The target is the putative thymidylate synthase of Methanothermobacter marburgensis.

Target sequence: AYEISVDEIAEGWLKLVEKIMSDGREIRDERGSLTREVMNTVVTIKNPLGRSGDFYHLPARSLINIRVPEGYFWSGEKLEKYSEQFLSDDRKGFVYTYGNRLRAHFGVDQVDRAIERLKNCKESRRATMVTWDPKIDTESDEVPCMILVDFKVREGRLFTTALWRSHDIYGAWFPNAVGLAYLADHVASEVGVEVGHITIHSISAHIYEVNFKEAKEVIKNG

Starting binder sequence: SIEEIIEKLKEILDKVEDAFVEFYFKYYSISEDFDPKDVDAVLKALVKMEEILEELIEELEEEL

Predicted starting complex, target first:
């Protein structure tokens, strides 16, 4: 297990990469692909929207106060496109999307329901959403990685916690944290509160071998 | 016109970025049936295309 609190998304990402590359155990996934893994990483991000408000519109190399390898693939435009999926009910031909699972798949818009609960009672402990469908996902090879999102409002701020059963730290954690921040910002705005901390719990936090060189480069330059 | 060429290149760039996000979501983050090396190679190729298009657009905009 590994638990940290950081100011911004990029700092959390760097620390996760460092932890997995230094302390991770080698394990192969279901296809036999080699990974390094730390189980149960919990990262709390205190300023998930960044300090300037321009955070997510800059190229990825400018988004983090560390040097990333040339060609690191997340940028402001792609981050925005990716993040919009968290709130859109349009599946766009995929087996699932997070937005579709949260807003339509189960015949209920869980985002709107969570917002209504928090509007009706700011202190509610019942504003929880799920993406995992036991009737489908228990037998499918294509299943959601983020499976639960929970909201709490305290002292005028929205605290968001999300659970990933499986998380590719090098390639996916950063855009997922940004997408979760967009979702949190939407909910906070609708409820009429500020965005507070975001906490991401990754049960299997891993880095694939194909990215080991790049992960080491990030650590060396950080 | 140079402006029309820039607009067309921006349209192409947008489609490449869409393809990146679509490919990433379907194959790299969701499905474990694909070889991570192949997925990584495709994503990096798309990033290279984006970089080339961005560089070209920037150079052309400097001519305006």
């Amino acid at each position: 297990a590994y638990e940290i609190s950081v100011d911004e998304i990029a700092e959390g990402w760097l620390k996760l990469v460092e932890k997995i590359m230094s302390d991770g155990r080698e394990i192969r996934d279901e296809r036999g692909s080699l990974t390094r893994e730390v189980m149960n990483t919990v990262v709390t991000i205190k300023n998930p929207l960044g300090r300037s408000g321009d955070f997510y519109h800059l190229p990825a190399r400018s988004l983090i106060n560390i040097r990333v390898p040339e060609g690191y693939f997340w940028s402001g435009e792609k981050l925005e496109k990716y993040s919009e999926q968290f709130l859109s009910d349009d599946r766009k031909g995929f087996v699932y999307t997070y937005g579709n699972r949260l807003r339509a798949h189960f015949g209920v818009d869980q985002v709107d329901r969570a917002i209504e609960r928090l509007k009706n009672c700011k202190e509610s402990r019942r504003a929880t959403m799920v993406t995992w469908d036991p009737k489908i996902d228990t037998e499918s090879d294509e299943v959601p990685c983020m499976i639960l999102v929970d909201f709490k409002v305290r002292e005028g701020r929205l605290f968001t916690t999300a659970l990933w059963r499986s998380h590719d730290i090098y390639g996916a954690w950063f855009p997922n944290a940004v997408g979760l921040a967009y979702l949190a910002d939407h909910v906070a705005s609708e409820v009429g509160v500020e965005v507070g901390h975001i906490t991401i719990h990754s049960i299997s936090a891993h880095i694939y071998e194909v990215n080991f060189k790049e992960a080491k480069e990030v650590i060396k330059n950080g | 016109s140079i402006e029309e060429i820039i607009e067309k290149l921006k349209e192409i760039l947008d489609k490449v970025e869409d393809a990146f996000v679509e490919f990433y979501f379907k194959y790299y983050s969701i499905s474990e049936d694909f070889d991570p090396k192949d997925v990584d190679a495709v994503l990096k190729a798309l990033v290279k295309m984006e970089e080339i298009l961005e560089e070209l657009i920037e150079e052309l905009e400097e001519e305006l």

All structures and outcomes described here are computed predictions, not experimental measurements.

## Variant 1: Y24I, F25T, I30T

The variant with Y24I, F25T and I30T is predicted to bind about as favorably as the starting design, which remains the baseline. In the binder's first helix, I24 keeps only target W74 and loses the tyrosine's hydrogen bonds to the G171 and A172 backbone. Binder T25 retains only F94 of a largely aromatic target patch. New contacts may compensate, including a backbone hydrogen bond between binder T30 and target V143.

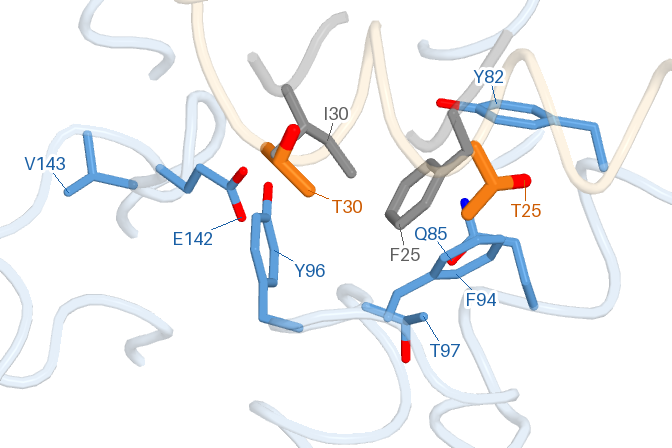
F25T and I30T, with old side chains in gray, new ones in orange, and target residues including F94, Y96 and V143 in blue. Dashes in these pictures mark polar contacts in a single prediction; the discussion ignores those that don't recur across predictions.

## Variant 2: F20W, S31H

The modelled interface after F20W and S31H is plausibly less stable than the baseline's. Binder F20 rests against target F73, W74 and K78, while loop residue S31 only grazes target E142. Tryptophan may be too bulky here, but the variant cannot be placed reliably, so the cause is uncertain.

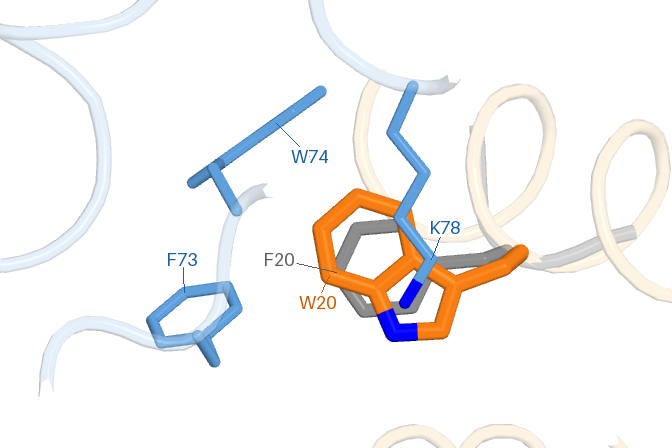
The F20W site with target F73, W74 and K78.

## Variant 3: V21Y, I30Y, D40Y

Together, V21Y, I30Y and D40Y decrease the binder's predicted affinity. Each tyrosine reaches more of the target: Y21 adds K81, Y30 adds T97 and Y98, and Y40, in the second helix, adds F73, D168 and G171. However, binder D14 and E17 lose a salt bridge and packing, respectively, at target K81. Y21 may crowd that area, although E17 gains a salt bridge there.

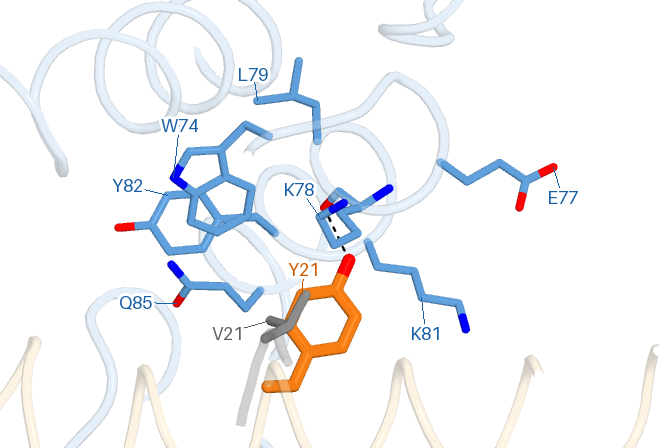
V21Y with target K78, K81 and Y82.

## Variant 4: S29L, D33W, V47Q

The variant with S29L, D33W and V47Q is predicted to bind far less favorably than the baseline. Binder S29 and D33 originally make only glancing contact, while V47 lies against target G71 and F73. A polar glutamine may suit that ring poorly, but no dependable binding arrangement emerges to explain the loss.

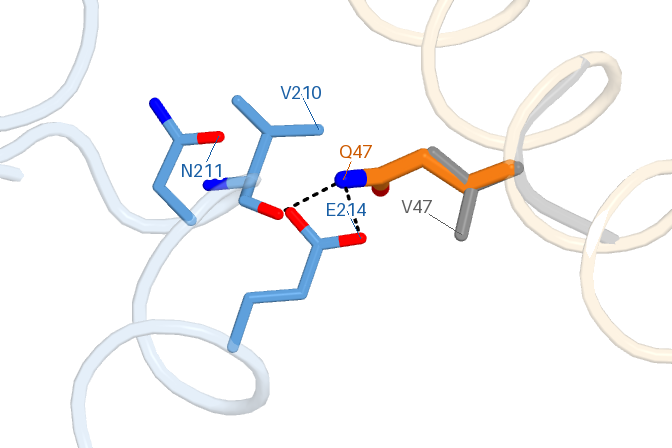
V47Q with target V210, N211 and E214, the old binder overlaid on the new pose.

## Variant 5: D18G, F25N

After D18G and F25N, the modelled interface is probably less stable. Glycine removes binder D18's salt bridge to target K81 and generally weakens helices. Binder N25 hydrogen-bonds to target Q85 and still meets F94, but gives up Y82, Y96 and T97. Either substitution could be costly.

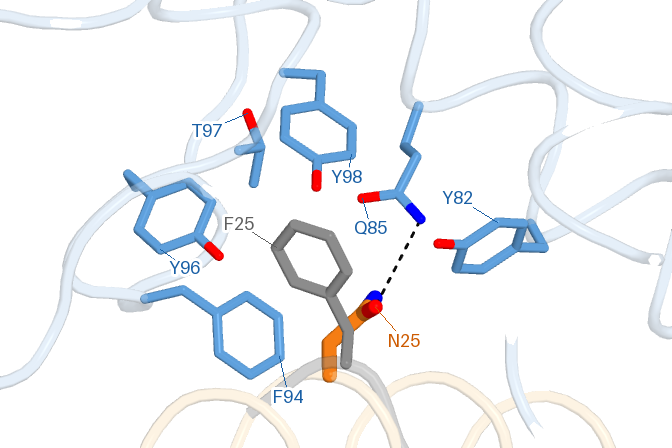
F25N with target Y82, Q85, F94 and Y96.

## Variant 6: Y24H, K26Y, S31N

Combining Y24H, K26Y and S31N increases predicted affinity, and this variant becomes the baseline. Binder H24 keeps the packing on target W74 and A172 and the hydrogen bond to the G171 backbone, using a smaller ring. Binder Y26 offers target F94 an aromatic partner in place of a flexible lysine, while N31 makes no lasting contact. Either ring may fit better, but their effects are not separated.

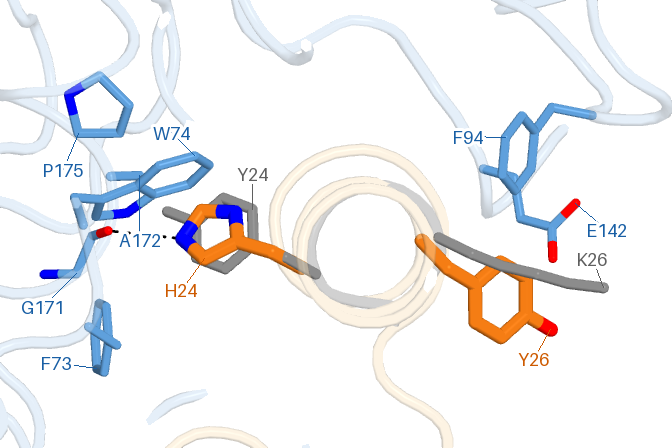
Y24H and K26Y with target W74, F94, G171 and A172.

## Variant 7: E17Q, K37E

The variant with E17Q and K37E is predicted to bind more favorably than the baseline, and both substitutions carry forward. Binder Q17 still lies against target K78 and K81 but no longer puts a negative charge beside target E77, which plausibly relieves repulsion. Binder position 37 touches target V210 with either charge. Elsewhere, binder Y26 gains a hydrogen bond to target E142, and binder E32 a salt bridge to target R165.

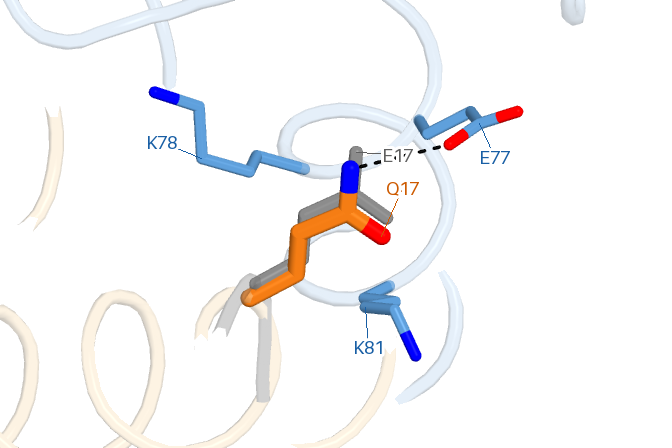
E17Q with target E77, K78 and K81.

## Variant 8: Y28I, E32P, D40F

The interface after Y28I, E32P and D40F is predicted to be about as stable as before, so the baseline stands. Binder I28 exchanges target D168 and G171 for Y82, and P32 loses the loop's polar links to target R165 and S166. Binder F40 trades a hydrogen bond to target N211 for broader packing and removes a like charge near E214. These effects may cancel.

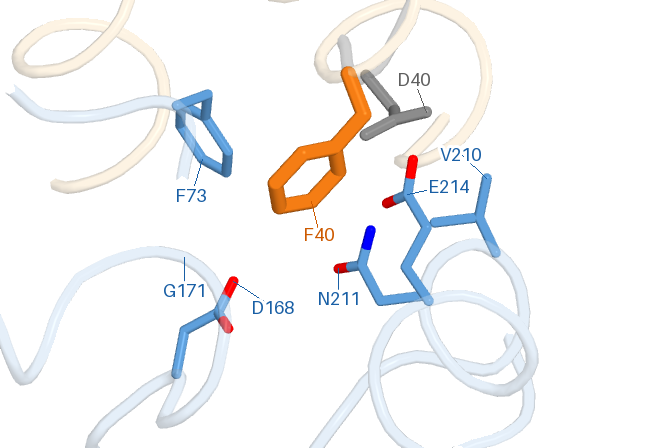
D40F with target F73, G171, V210 and N211.

## Variant 9: Y28T, D40S

Y28T and D40S leave predicted affinity essentially unaltered and are not kept. Binder T28 only brushes target D168 and A172, where the tyrosine packed. Binder S40 keeps target V210 but loses both the N211 hydrogen bond and the repulsion from E214. Neither original side chain appears essential.

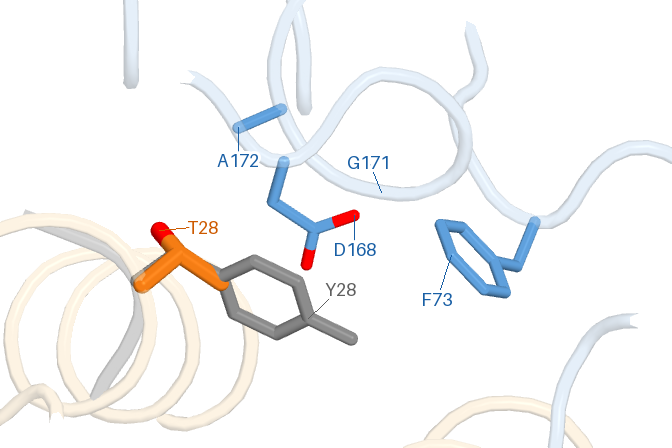
Y28T with target F73, D168, G171 and A172.

## Variant 10: F25Y, D33K

The variant with F25Y and D33K is computed to bind less favorably than the baseline. Binder Y25 gains a hydrogen bond to the target Y98 backbone but stops packing against Y96 and Y98, suggesting that the hydroxyl displaces the ring. Binder K33 removes a negative charge near target E30 and D141, yet loses a backbone hydrogen bond to R31. Either trade could be responsible.

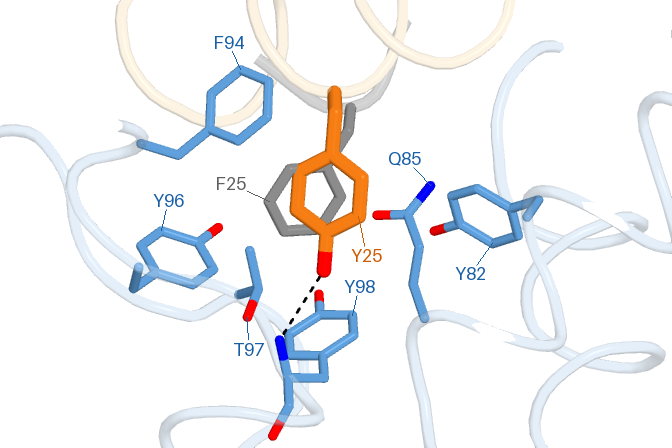
F25Y with target Y82, F94, Y96 and Y98.

## Variant 11: Y26K, F34P, D38E

With Y26K, F34P and D38E, the computed interface is probably less stable. Binder K26 still touches target F94 but lacks the hydrogen bond to E142. In the binder's loop, P34 gains a backbone hydrogen bond to target R31, while E32 loses its salt bridge to target R165. Binder position 38 has no lasting contact either way, so the other substitutions are likelier causes.

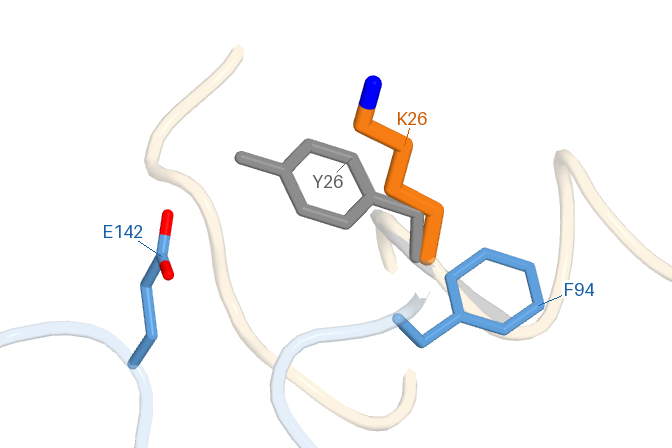
Y26K with target F94 and E142.

## Variant 12: E22D, S29E

E22D and S29E increase the binder's predicted affinity and enter the baseline. The shorter D22 stays against target F94 and adds a salt bridge to K92. Binder E29 keeps its backbone hydrogen bond to target Y96, while its longer side chain packs against Y98 and hydrogen-bonds to Y98 and N176. Both add polar partners while keeping their existing contacts, so both may contribute.

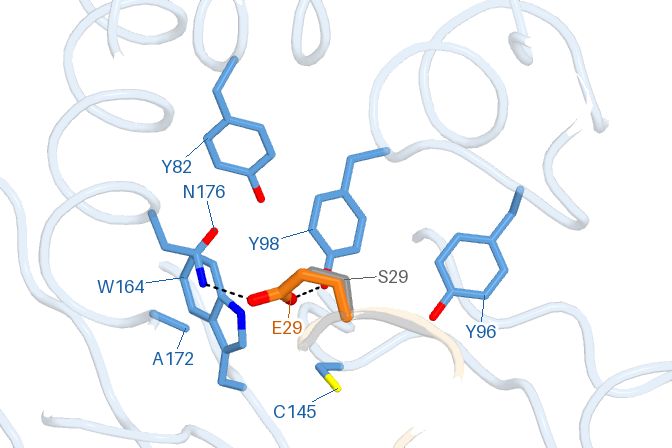
S29E with target Y96, Y98 and N176.

## Variant 13: H24F, P36M, D40Y

The variant with H24F, P36M and D40Y is predicted to bind less favorably than the baseline. Binder F24 packs more widely but cannot reproduce histidine's hydrogen bonds to target W74 and G171. Binder Y40 adds contact with target F73. At the start of the binder's second helix, M36 keeps target Y208 but loses S33, along with proline's rigidity.

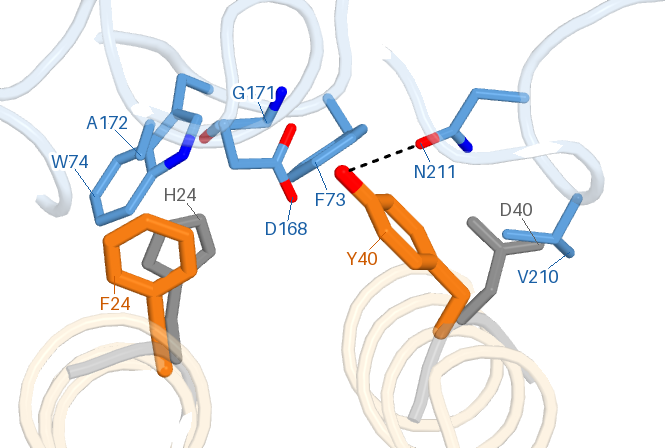
H24F and D40Y with target F73, W74, G171 and N211.

## Variant 14: H24F, E32P

The modelled interface after H24F and E32P is plausibly as stable as before, and the baseline is unchanged. Binder F24 again sacrifices hydrogen bonds and picks up target Y82. Binder P32 leaves target C145, R165 and S166 for D141 and E142. New packing may offset the lost polar contacts.

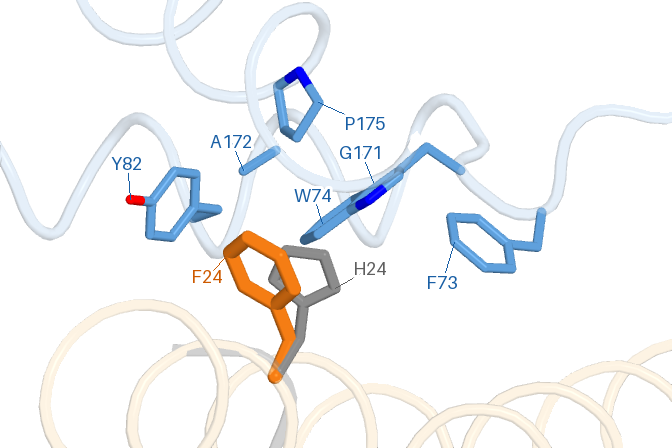
H24F with target W74, Y82, G171 and A172.

## Variant 15: H24F, D40Y

H24F and D40Y do not appreciably alter predicted affinity, and neither is kept. Binder F24 lies against target W74, Y82 and A172, while Y40 replaces the repulsion from target E214 with a hydrogen bond. This variant differs from variant 13 only in retaining binder P36, which points to P36M as the cause of that loss.

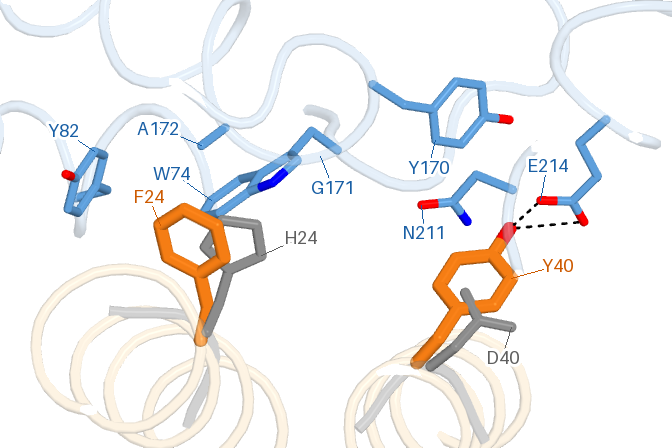
H24F and D40Y with target W74, Y82, Y170 and E214.

## Variant 16: H24Y, D33N, V47A

The variant with H24Y, D33N and V47A is expected to bind far less favorably than the baseline. Binder Y24 keeps the hydrogen bond to target G171 but loses the one to W74. Binder N33 loses a faint contact with target R31, and the smaller A47 still meets target F73. The whole binder shifts, and its D22 salt bridge to target K92 breaks. The modest local changes do not clearly explain so large a drop.

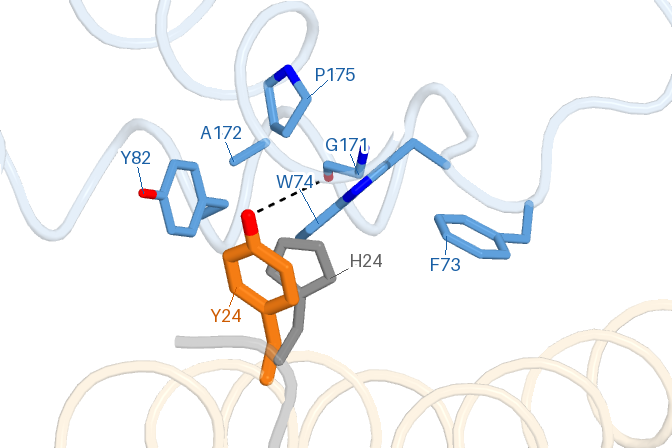
H24Y with target W74, Y82, G171 and A172.

## The resulting design

The best design is variant 12, which carries E17Q, E22D, Y24H, K26Y, S29E, S31N and K37E. It is predicted to bind far more favorably than the start, with moderate confidence in the modelled interface.

Final binder sequence: SIEEIIEKLKEILDKVQDAFVDFHFYYYEINEDFDPEDVDAVLKALVKMEEILEELIEELEEEL

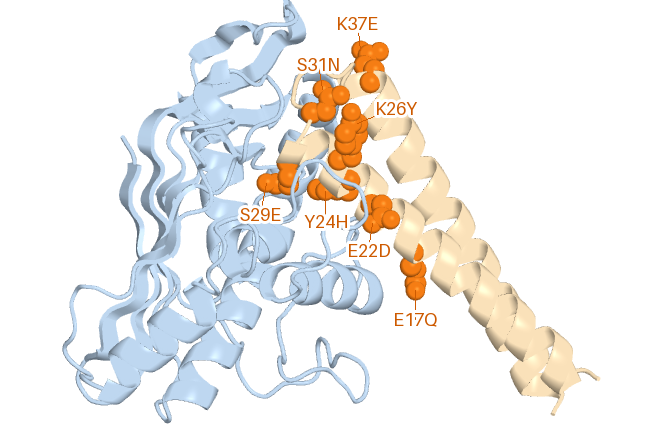
The final complex, with the target in pale blue, the binder in pale orange and side chains that differ from the start as orange spheres.

The predictions favor a first helix that covers the target's aromatic surface. Binder F20 and V21 supply hydrophobic packing around target W74 and K78, while F25 and Y26 bring rings to the patch around target F94. At binder position 24, histidine combines packing with hydrogen bonding, though phenylalanine is tolerated in some combinations.

Around this core, the predictions favor side chains matched to nearby charges and polar groups: binder acids at 14 and 18 for target K81, neutral glutamine at 17 near target E77, aspartate at 22 for target K92, and glutamate at 29 for target Y98 and N176. In the second helix they favor keeping P36 and V47. Binder positions 28, 32 and 40 accept varied chemistry without evident gain.

The predictions disfavor methionine at binder position 36 and variants with tryptophan at 20, tyrosine at 21, or asparagine or tyrosine at 25. The largest predicted losses both involve replacing binder D33 and V47 together. Apart from the comparison isolating P36M, these preferences rest on grouped substitutions and remain tentative for any single position.